Substitutions in a nanobody directed at a betaproteobacterial DNA-binding protein

The starting design is a nanobody (VHH) that meets its target, a DNA-binding protein from Betaproteobacteria, mainly through CDR2 and CDR3. All structures and binding effects are evaluated computationally, and none is measured. Numbering is sequential along each chain, rather than by an antibody scheme.

Target sequence: MQTNDLAEKMLKEFGPLMGGEDLRRALGYRTSAALARAARMGAVGVAVFDIPNRRGKFALTVDVAAWLTSLRNRKV

Starting nanobody: QVQLVESGGGLVQAGGSLRLSCAASGITSSIVAMGWYRQAPGKERELVAGIDVRFGSTYYADSVKGRFTISRDNAKNTVYLQMNSLKPEDTAVYYCAANDDSNDDDLYWGQGTQVTVSS

Co-folded model of the target and the binder:
């Protein structure tokens, strides 16, 4: 799957903003606590951020897609 | 169920270098990130450097960028902190921390190693 195809598919499935269980799974964390701790340690390869009055971490879907594509390309 | 053991601390002159090591043992398969924190007397513990041990992305506090390097040994669940151009302000107890994806509470912590930088 090419980079544009993955980003388009993910945008259709998740919208422009990923959070909650969808983000956790996409970033490869078993628990939301582990994602939160990783974000505080700076040990997440995608820009994650808080939204006022909402729980958990968020990321732009296109950034997650680009990050996933970069991981695949490194292992070729 | 994870134990962290730091080593490599000591007394060093300003401008010198030290290399800290942190070995993780026990059930380490769920560790997703490791990092170094430090705490000077009368100050809060602060993050110095972090690494995603799965994918290798790194983070550095602004105060150490360009001087400190975090790295890991893939085979041994060991992380290192190479500290160059040390300053008296770097004097602190340095703690290794591990983010274990199977643990709901807090980070796992080592017992700390003292770094003292004299002028």
């Amino acid at each position: 799957m090419q980079t544009n195809d993955l980003a388009e598919k993910m945008l259709k499935e998740f919208g422009p903003l990923m959070g909650g269980e969808d983000l956790r799974r996409a970033l490869g964390y078993r628990t939301s606590a582990a994602l939160a701790r990783a974000a505080r340690m700076g040990a997440v390869g995608v820009a994650v951020f808080d939204i006022p009055n909402r729980r958990g971490k968020f990321a732009l879907t296109v950034d997650v897609a680009a990050w996933l594509t970069s991981l695949r390309n490194r292992k070729v | 169920q994870v134990q962290l053991v730091e080593s490599g601390g000591g007394l060093v002159q300003a401008g010198g270098s030290l290399r800290l090591s942190c070995a993780a043992s026990g059930i380490t398969s769920s560790i997703v990130a490791m990092g170094w924190y430090r705490q000077a007397p009368g100050k809060e513990r602060e993050l110095v450097a972090g690494i995603d041990v799965r994918f290798g992305s790194t983070y550095y506090a602004d105060s150490v960028k360009g001087r400190f390097t975090i790295s890991r040994d893939n085979a041994k669940n060991t992380v290192y902190l190479q500290m160059n151009s040390l300053k008296p302000e770097d004097t602190a107890v340095y703690y290794c921390a591990a983010n274990d994806d199977s643990n709901d509470d807090d980070l796992y912590w080592g017992q700390g190693t003292q770094v003292t930088v004299s002028s």

In CDR2, R54 reaches the target's L27, G28 and Y29, while F55 rests on its W67 and L71. CDR3 runs from the target's Y29–T31 loop to the helix bearing R37 and M41. V32 and A33 of CDR1 and framework L47 add nonpolar contacts. Each variant is built on and compared with the incumbent, the best design so far.

Variant 1 combines I to E at position 51 (CDR2) with D to M at position 101 (CDR3). Predicted binding is much weaker, with no reliable pose. I51 only grazes the target, but D101 hydrogen-bonds to the target's R30 backbone and T31, a polar role that methionine is unlikely to fill.

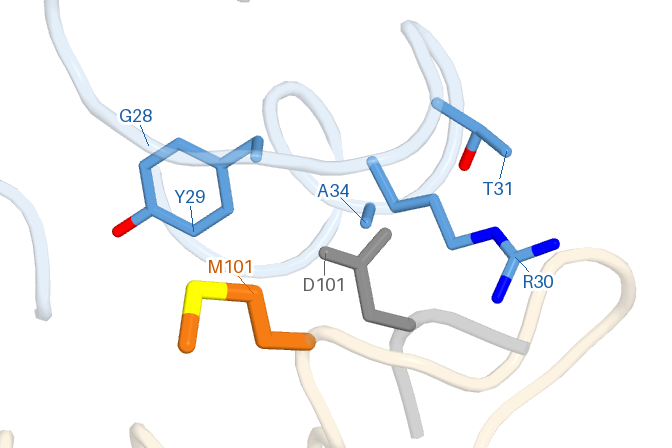
D to M at position 101 beside target Y29, R30 and T31, with the old side chain gray, the new one orange and target residues blue. The close-ups each come from a single predicted structure, whose polar contacts are dashed; a bond that most other predictions lack is treated as absent in the text.

Variant 2, A to F at position 33 with F to L at position 55, is predicted to bind far more weakly and cannot be placed confidently. A bulky ring at 33 may crowd the target's M41, while leucine offers less surface to its W67 and L71.

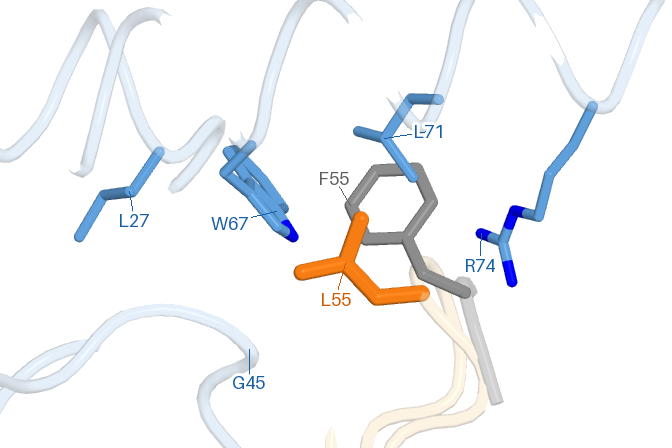
F to L at position 55, overlaid on the earlier pose, near target W67 and L71.

Variant 3 carries F to I at position 55 and N to D at position 99 (CDR3). Predicted binding drops sharply, and the pose is uncertain. The aromatic ring is again removed, and aspartate cannot donate the hydrogen bond that N99 makes to the target's A34 backbone.

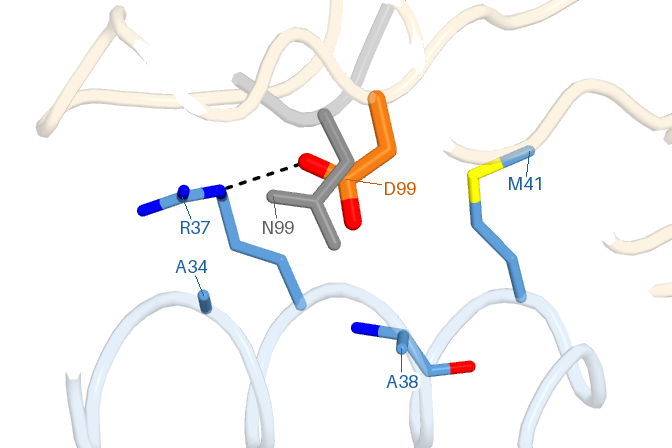
N to D at position 99 beside target A34 and R37.

In variant 4, G to H at position 50 (CDR2) and R to K at position 54 give much weaker predicted binding. No dependable complex emerges. Histidine adds bulk near the target's M41, and lysine keeps the charge but lacks the branched guanidinium group that lets arginine reach the target's L27, G28 and Y29 together.

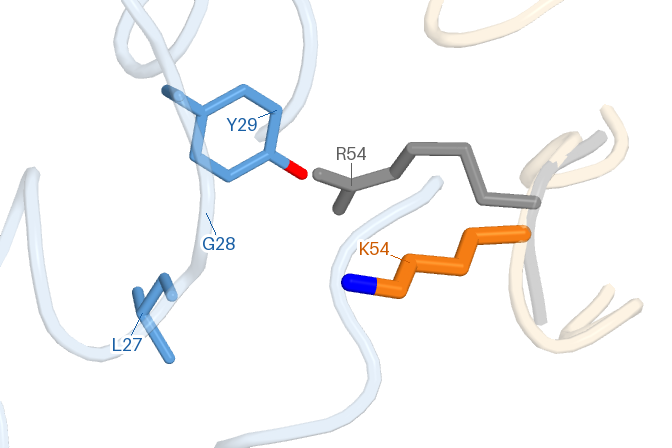
R to K at position 54, overlaid on the earlier pose, near target L27, G28 and Y29.

Variant 5 makes D to N at position 101 and N to G at position 103, both in CDR3. Predicted binding is weaker. N101 bonds to the target's G28 and R30 backbone but loses the aspartate's contacts with T31 and A34. The backbone bond from position 103 moves from target R37 to T31, suggesting a shifted loop.

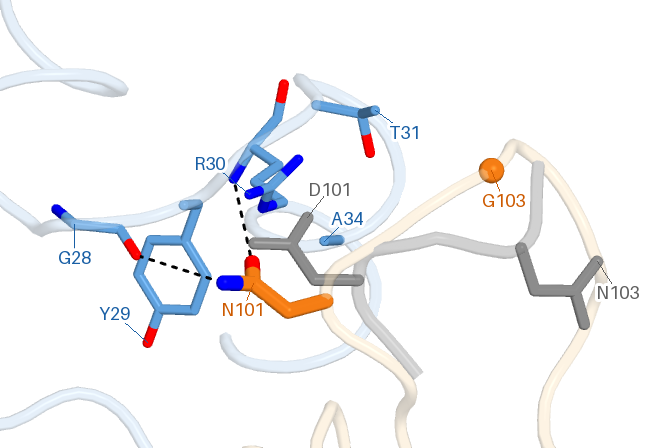
D to N at position 101 and N to G at position 103 near target G28–T31.

Variant 6 pairs S to D at position 57 with Y to V at position 59, both in CDR2. Predicted binding is stronger, and this becomes the incumbent. Where serine hardly reaches the target, D57 lies against its G45, hydrogen-bonds to W67 and forms a salt bridge with R74. V59 covers target G42, as tyrosine did. The nanobody's S30 gains a bond to target R30, while A33, D52 and N99 lose some packing. The new charge pair plausibly drives the gain, although neither substitution is tested alone.

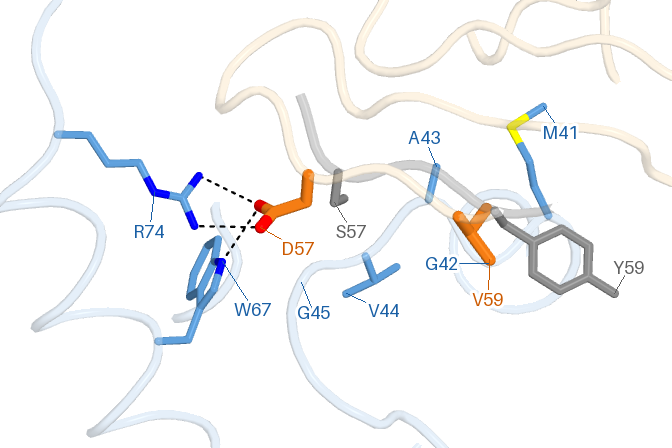
S to D at position 57 and Y to V at position 59 near target G42, W67 and R74.

With N to G at position 103 and D to A at position 105 (CDR3), variant 7 has much weaker predicted binding and no trustworthy pose. Both original residues bond to target R37 through their backbones, so an effect on loop shape is possible, but the contacts do not explain the loss.

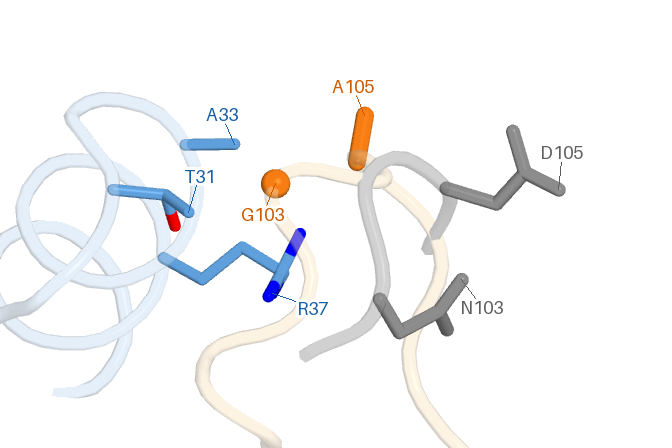
N to G at position 103 and D to A at position 105, overlaid on the earlier pose, near target T31 and R37.

Variant 8 introduces D to G at position 52 and R to S at position 54. Modelled binding is far weaker, and the placement is unresolved. D52 now only brushes the target, but serine is probably too short to replace the arginine's bonds to target L27–Y29.

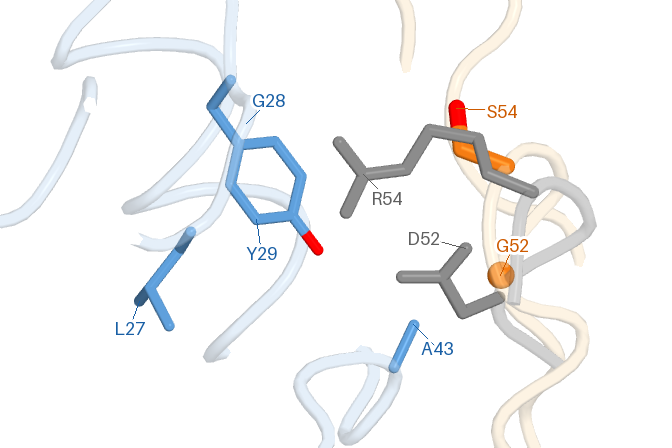
D to G at position 52 and R to S at position 54 near target L27–Y29 and A43.

For variant 9, I to F at position 51 and D to S at position 52, predicted binding is again much weaker, with no settled pose. Neither original residue makes much target contact, so the cause may lie in how they support CDR2.

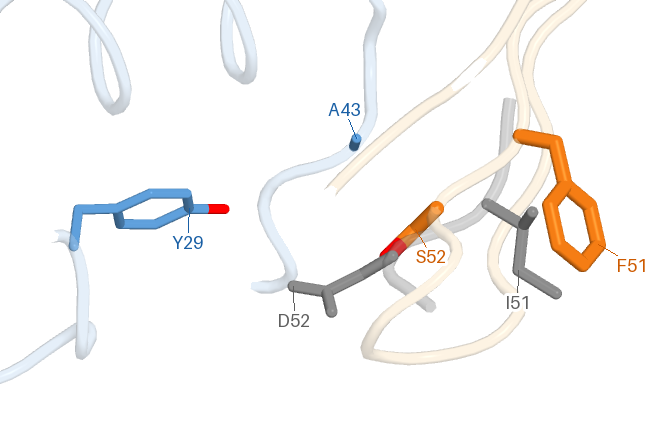
I to F at position 51 and D to S at position 52 near target Y29 and A43.

Variant 10 has D to P at position 57 and V to Y at position 59, and predicted binding falls steeply. Proline still touches target G45 but cannot bond to W67 or pair with R74, and the nanobody's S30 loses its bond. Tyrosine covers target G42 as it does in the starting design, making position 57 the likelier cause.

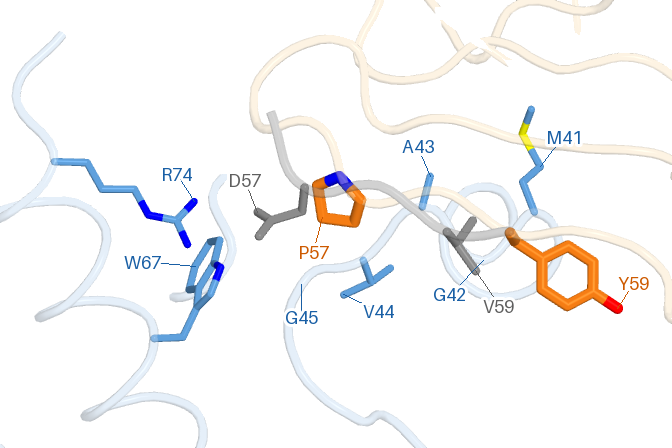
D to P at position 57 and V to Y at position 59 near target G42, W67 and R74.

Variant 11 substitutes D to E at both positions 52 and 57. The prediction is much weaker binding, without a credible pose. Both charges remain, so the extra length may crowd CDR2 or misplace the carboxylate facing target W67 and R74.

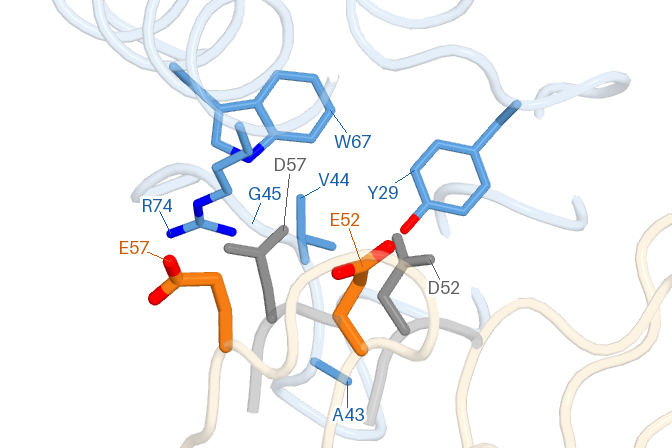
D to E at positions 52 and 57 near target Y29, W67 and R74.

In variant 12, G to I at position 50 and D to N at position 57 leave predicted binding far weaker and the pose undetermined. Asparagine cannot form the salt bridge with target R74, and isoleucine may not fit where glycine sits close to target A43.

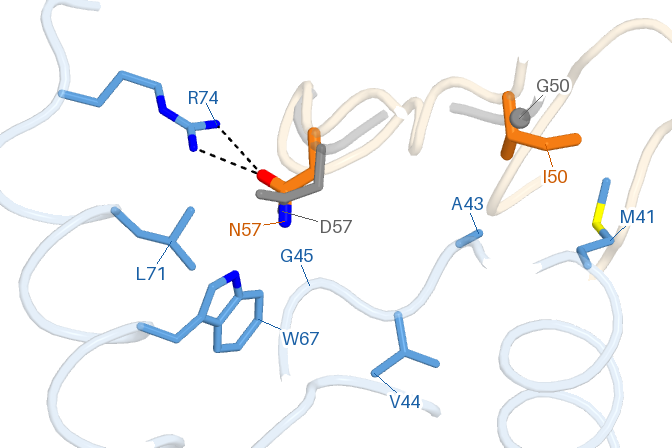
G to I at position 50 and D to N at position 57 near target A43, W67 and R74.

Variant 13 combines R to K at position 54 with L to F at position 107 (CDR3). Predicted binding is much weaker. F107 adds target R40 to the leucine's contacts with R37 and M41, but K54 holds no stable contact. The nanobody's S30 also loses its bond, and D57 loses target G45 and W67, consistent with R54 anchoring the wider interface.

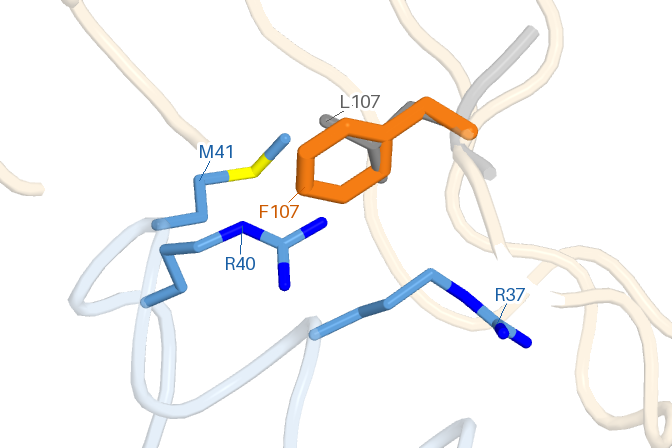
L to F at position 107 beside target R37, R40 and M41.

Variant 14, V to S at position 32 with D to E at position 101, shows far weaker predicted binding and no clear pose. Serine removes nonpolar surface from beside target Y29, and glutamate may overreach the R30 and T31 groups that aspartate bonds to.

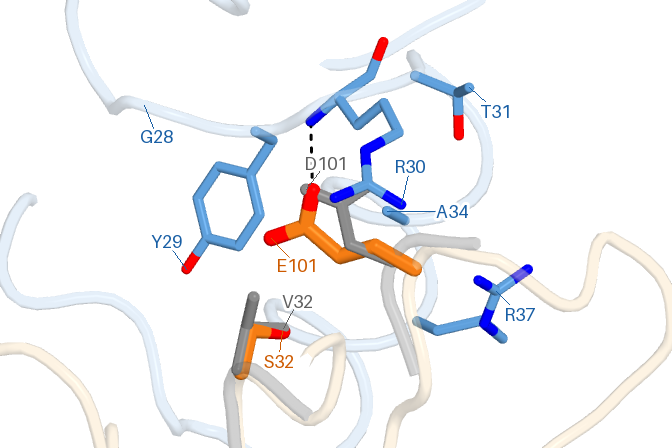
V to S at position 32 and D to E at position 101 near target Y29–T31.

Variant 15 carries N to I at position 99 and L to S at position 107. Predicted binding is stronger, and the variant replaces the incumbent. I99 trades hydrogen bonds to target A34 and R37 for packing across A34, R37, A38 and M41. S107 gives up most of the leucine's contact, while framework Y37 now meets target M41. The nanobody's D100 and N103 lose their backbone bonds to target R37. This helical face appears to suit a nonpolar side chain, though the two substitutions are not separated.

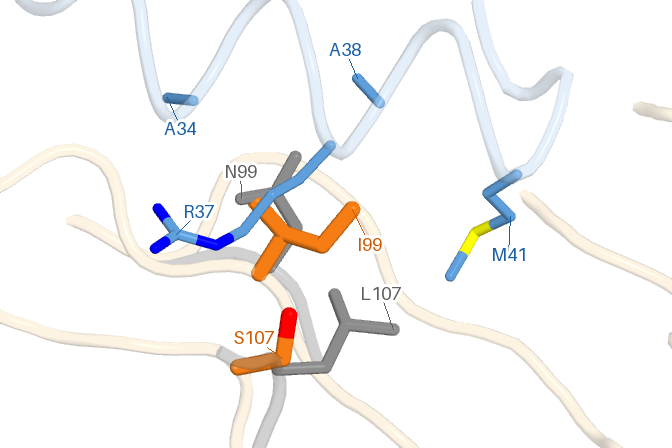
N to I at position 99 and L to S at position 107 against target A34, R37, A38 and M41.

Variant 16 makes D to N at position 52 and S to T at position 107. Predicted binding is much weaker. N52 gains hydrogen bonds to target Y29 and A43, T107 to R37, and D105 to T31. However, R54 loses its hold on target L27 and Y29. D52 may therefore help position the arginine, a service the new bonds do not replace.

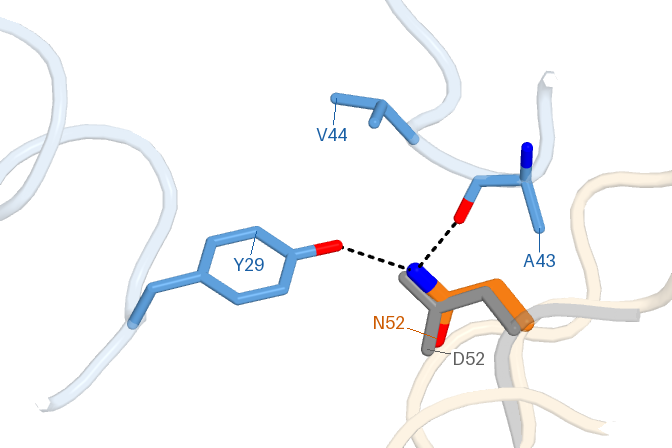
D to N at position 52 beside target Y29 and A43.

With D to N at position 57 and I to Q at position 99, variant 17 is predicted to bind far more weakly, and no firm pose is found. It removes the charge facing target R74 and puts a polar amide on the largely nonpolar helical face.

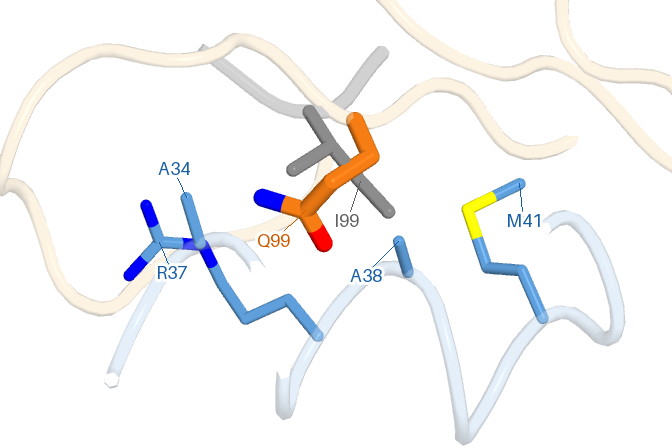
I to Q at position 99 beside target A34, R37, A38 and M41.

Variant 18 applies N to G at position 103 and D to A at position 105 to the current incumbent. Predicted binding is stronger, and both are kept. Contacts at these positions do not account for this: 103 still skims target T31, and 105 keeps its backbone bond to R37. The same pair is strongly unfavorable in variant 7, so its effect depends on the changes at 99 and 107, perhaps because position 103 has already released target R37.

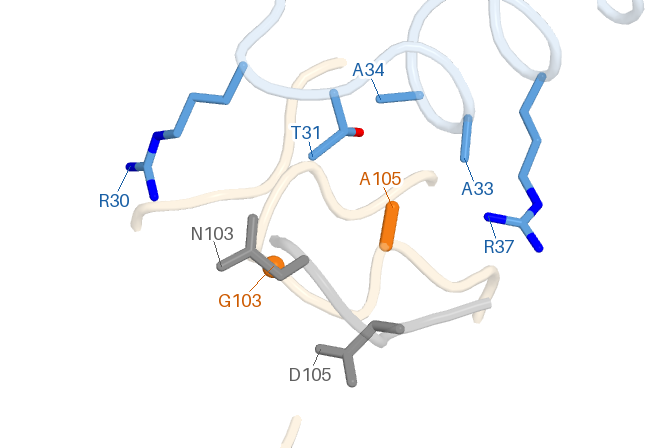
N to G at position 103 and D to A at position 105 near target T31 and R37.

Variant 18 is the best design overall, with a confidently modelled interface and much stronger predicted binding than the start. It carries D57, V59, I99, G103, A105 and S107, the last now hydrogen-bonded to target R37.

Final nanobody: QVQLVESGGGLVQAGGSLRLSCAASGITSSIVAMGWYRQAPGKERELVAGIDVRFGDTVYADSVKGRFTISRDNAKNTVYLQMNSLKPEDTAVYYCAAIDDSGDADSYWGQGTQVTVSS

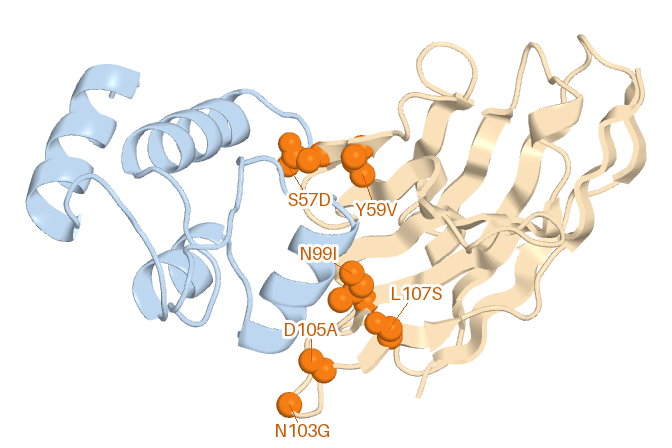
The final complex, with the target pale blue, the nanobody pale orange and side chains that differ from the start as orange spheres.

Because every variant changes two positions, individual preferences remain inferences. The predictions favor arginine at 54 and aspartate at 101 against the target's L27–T31 stretch, with valine at 32 beside its Y29. They favor phenylalanine at 55 on target W67 and L71, aspartate at 57 paired with target R74, and nonpolar isoleucine at 99 on the target's A34–M41 helix. Small residues at 103 and 105 are favored only alongside I99 and S107. The predictions argue against bulk at 33 and 50, against replacing I51 or D52 despite their scant contact, and against even conservative exchanges at 54, 57 and 101, where geometry appears to matter as well as charge.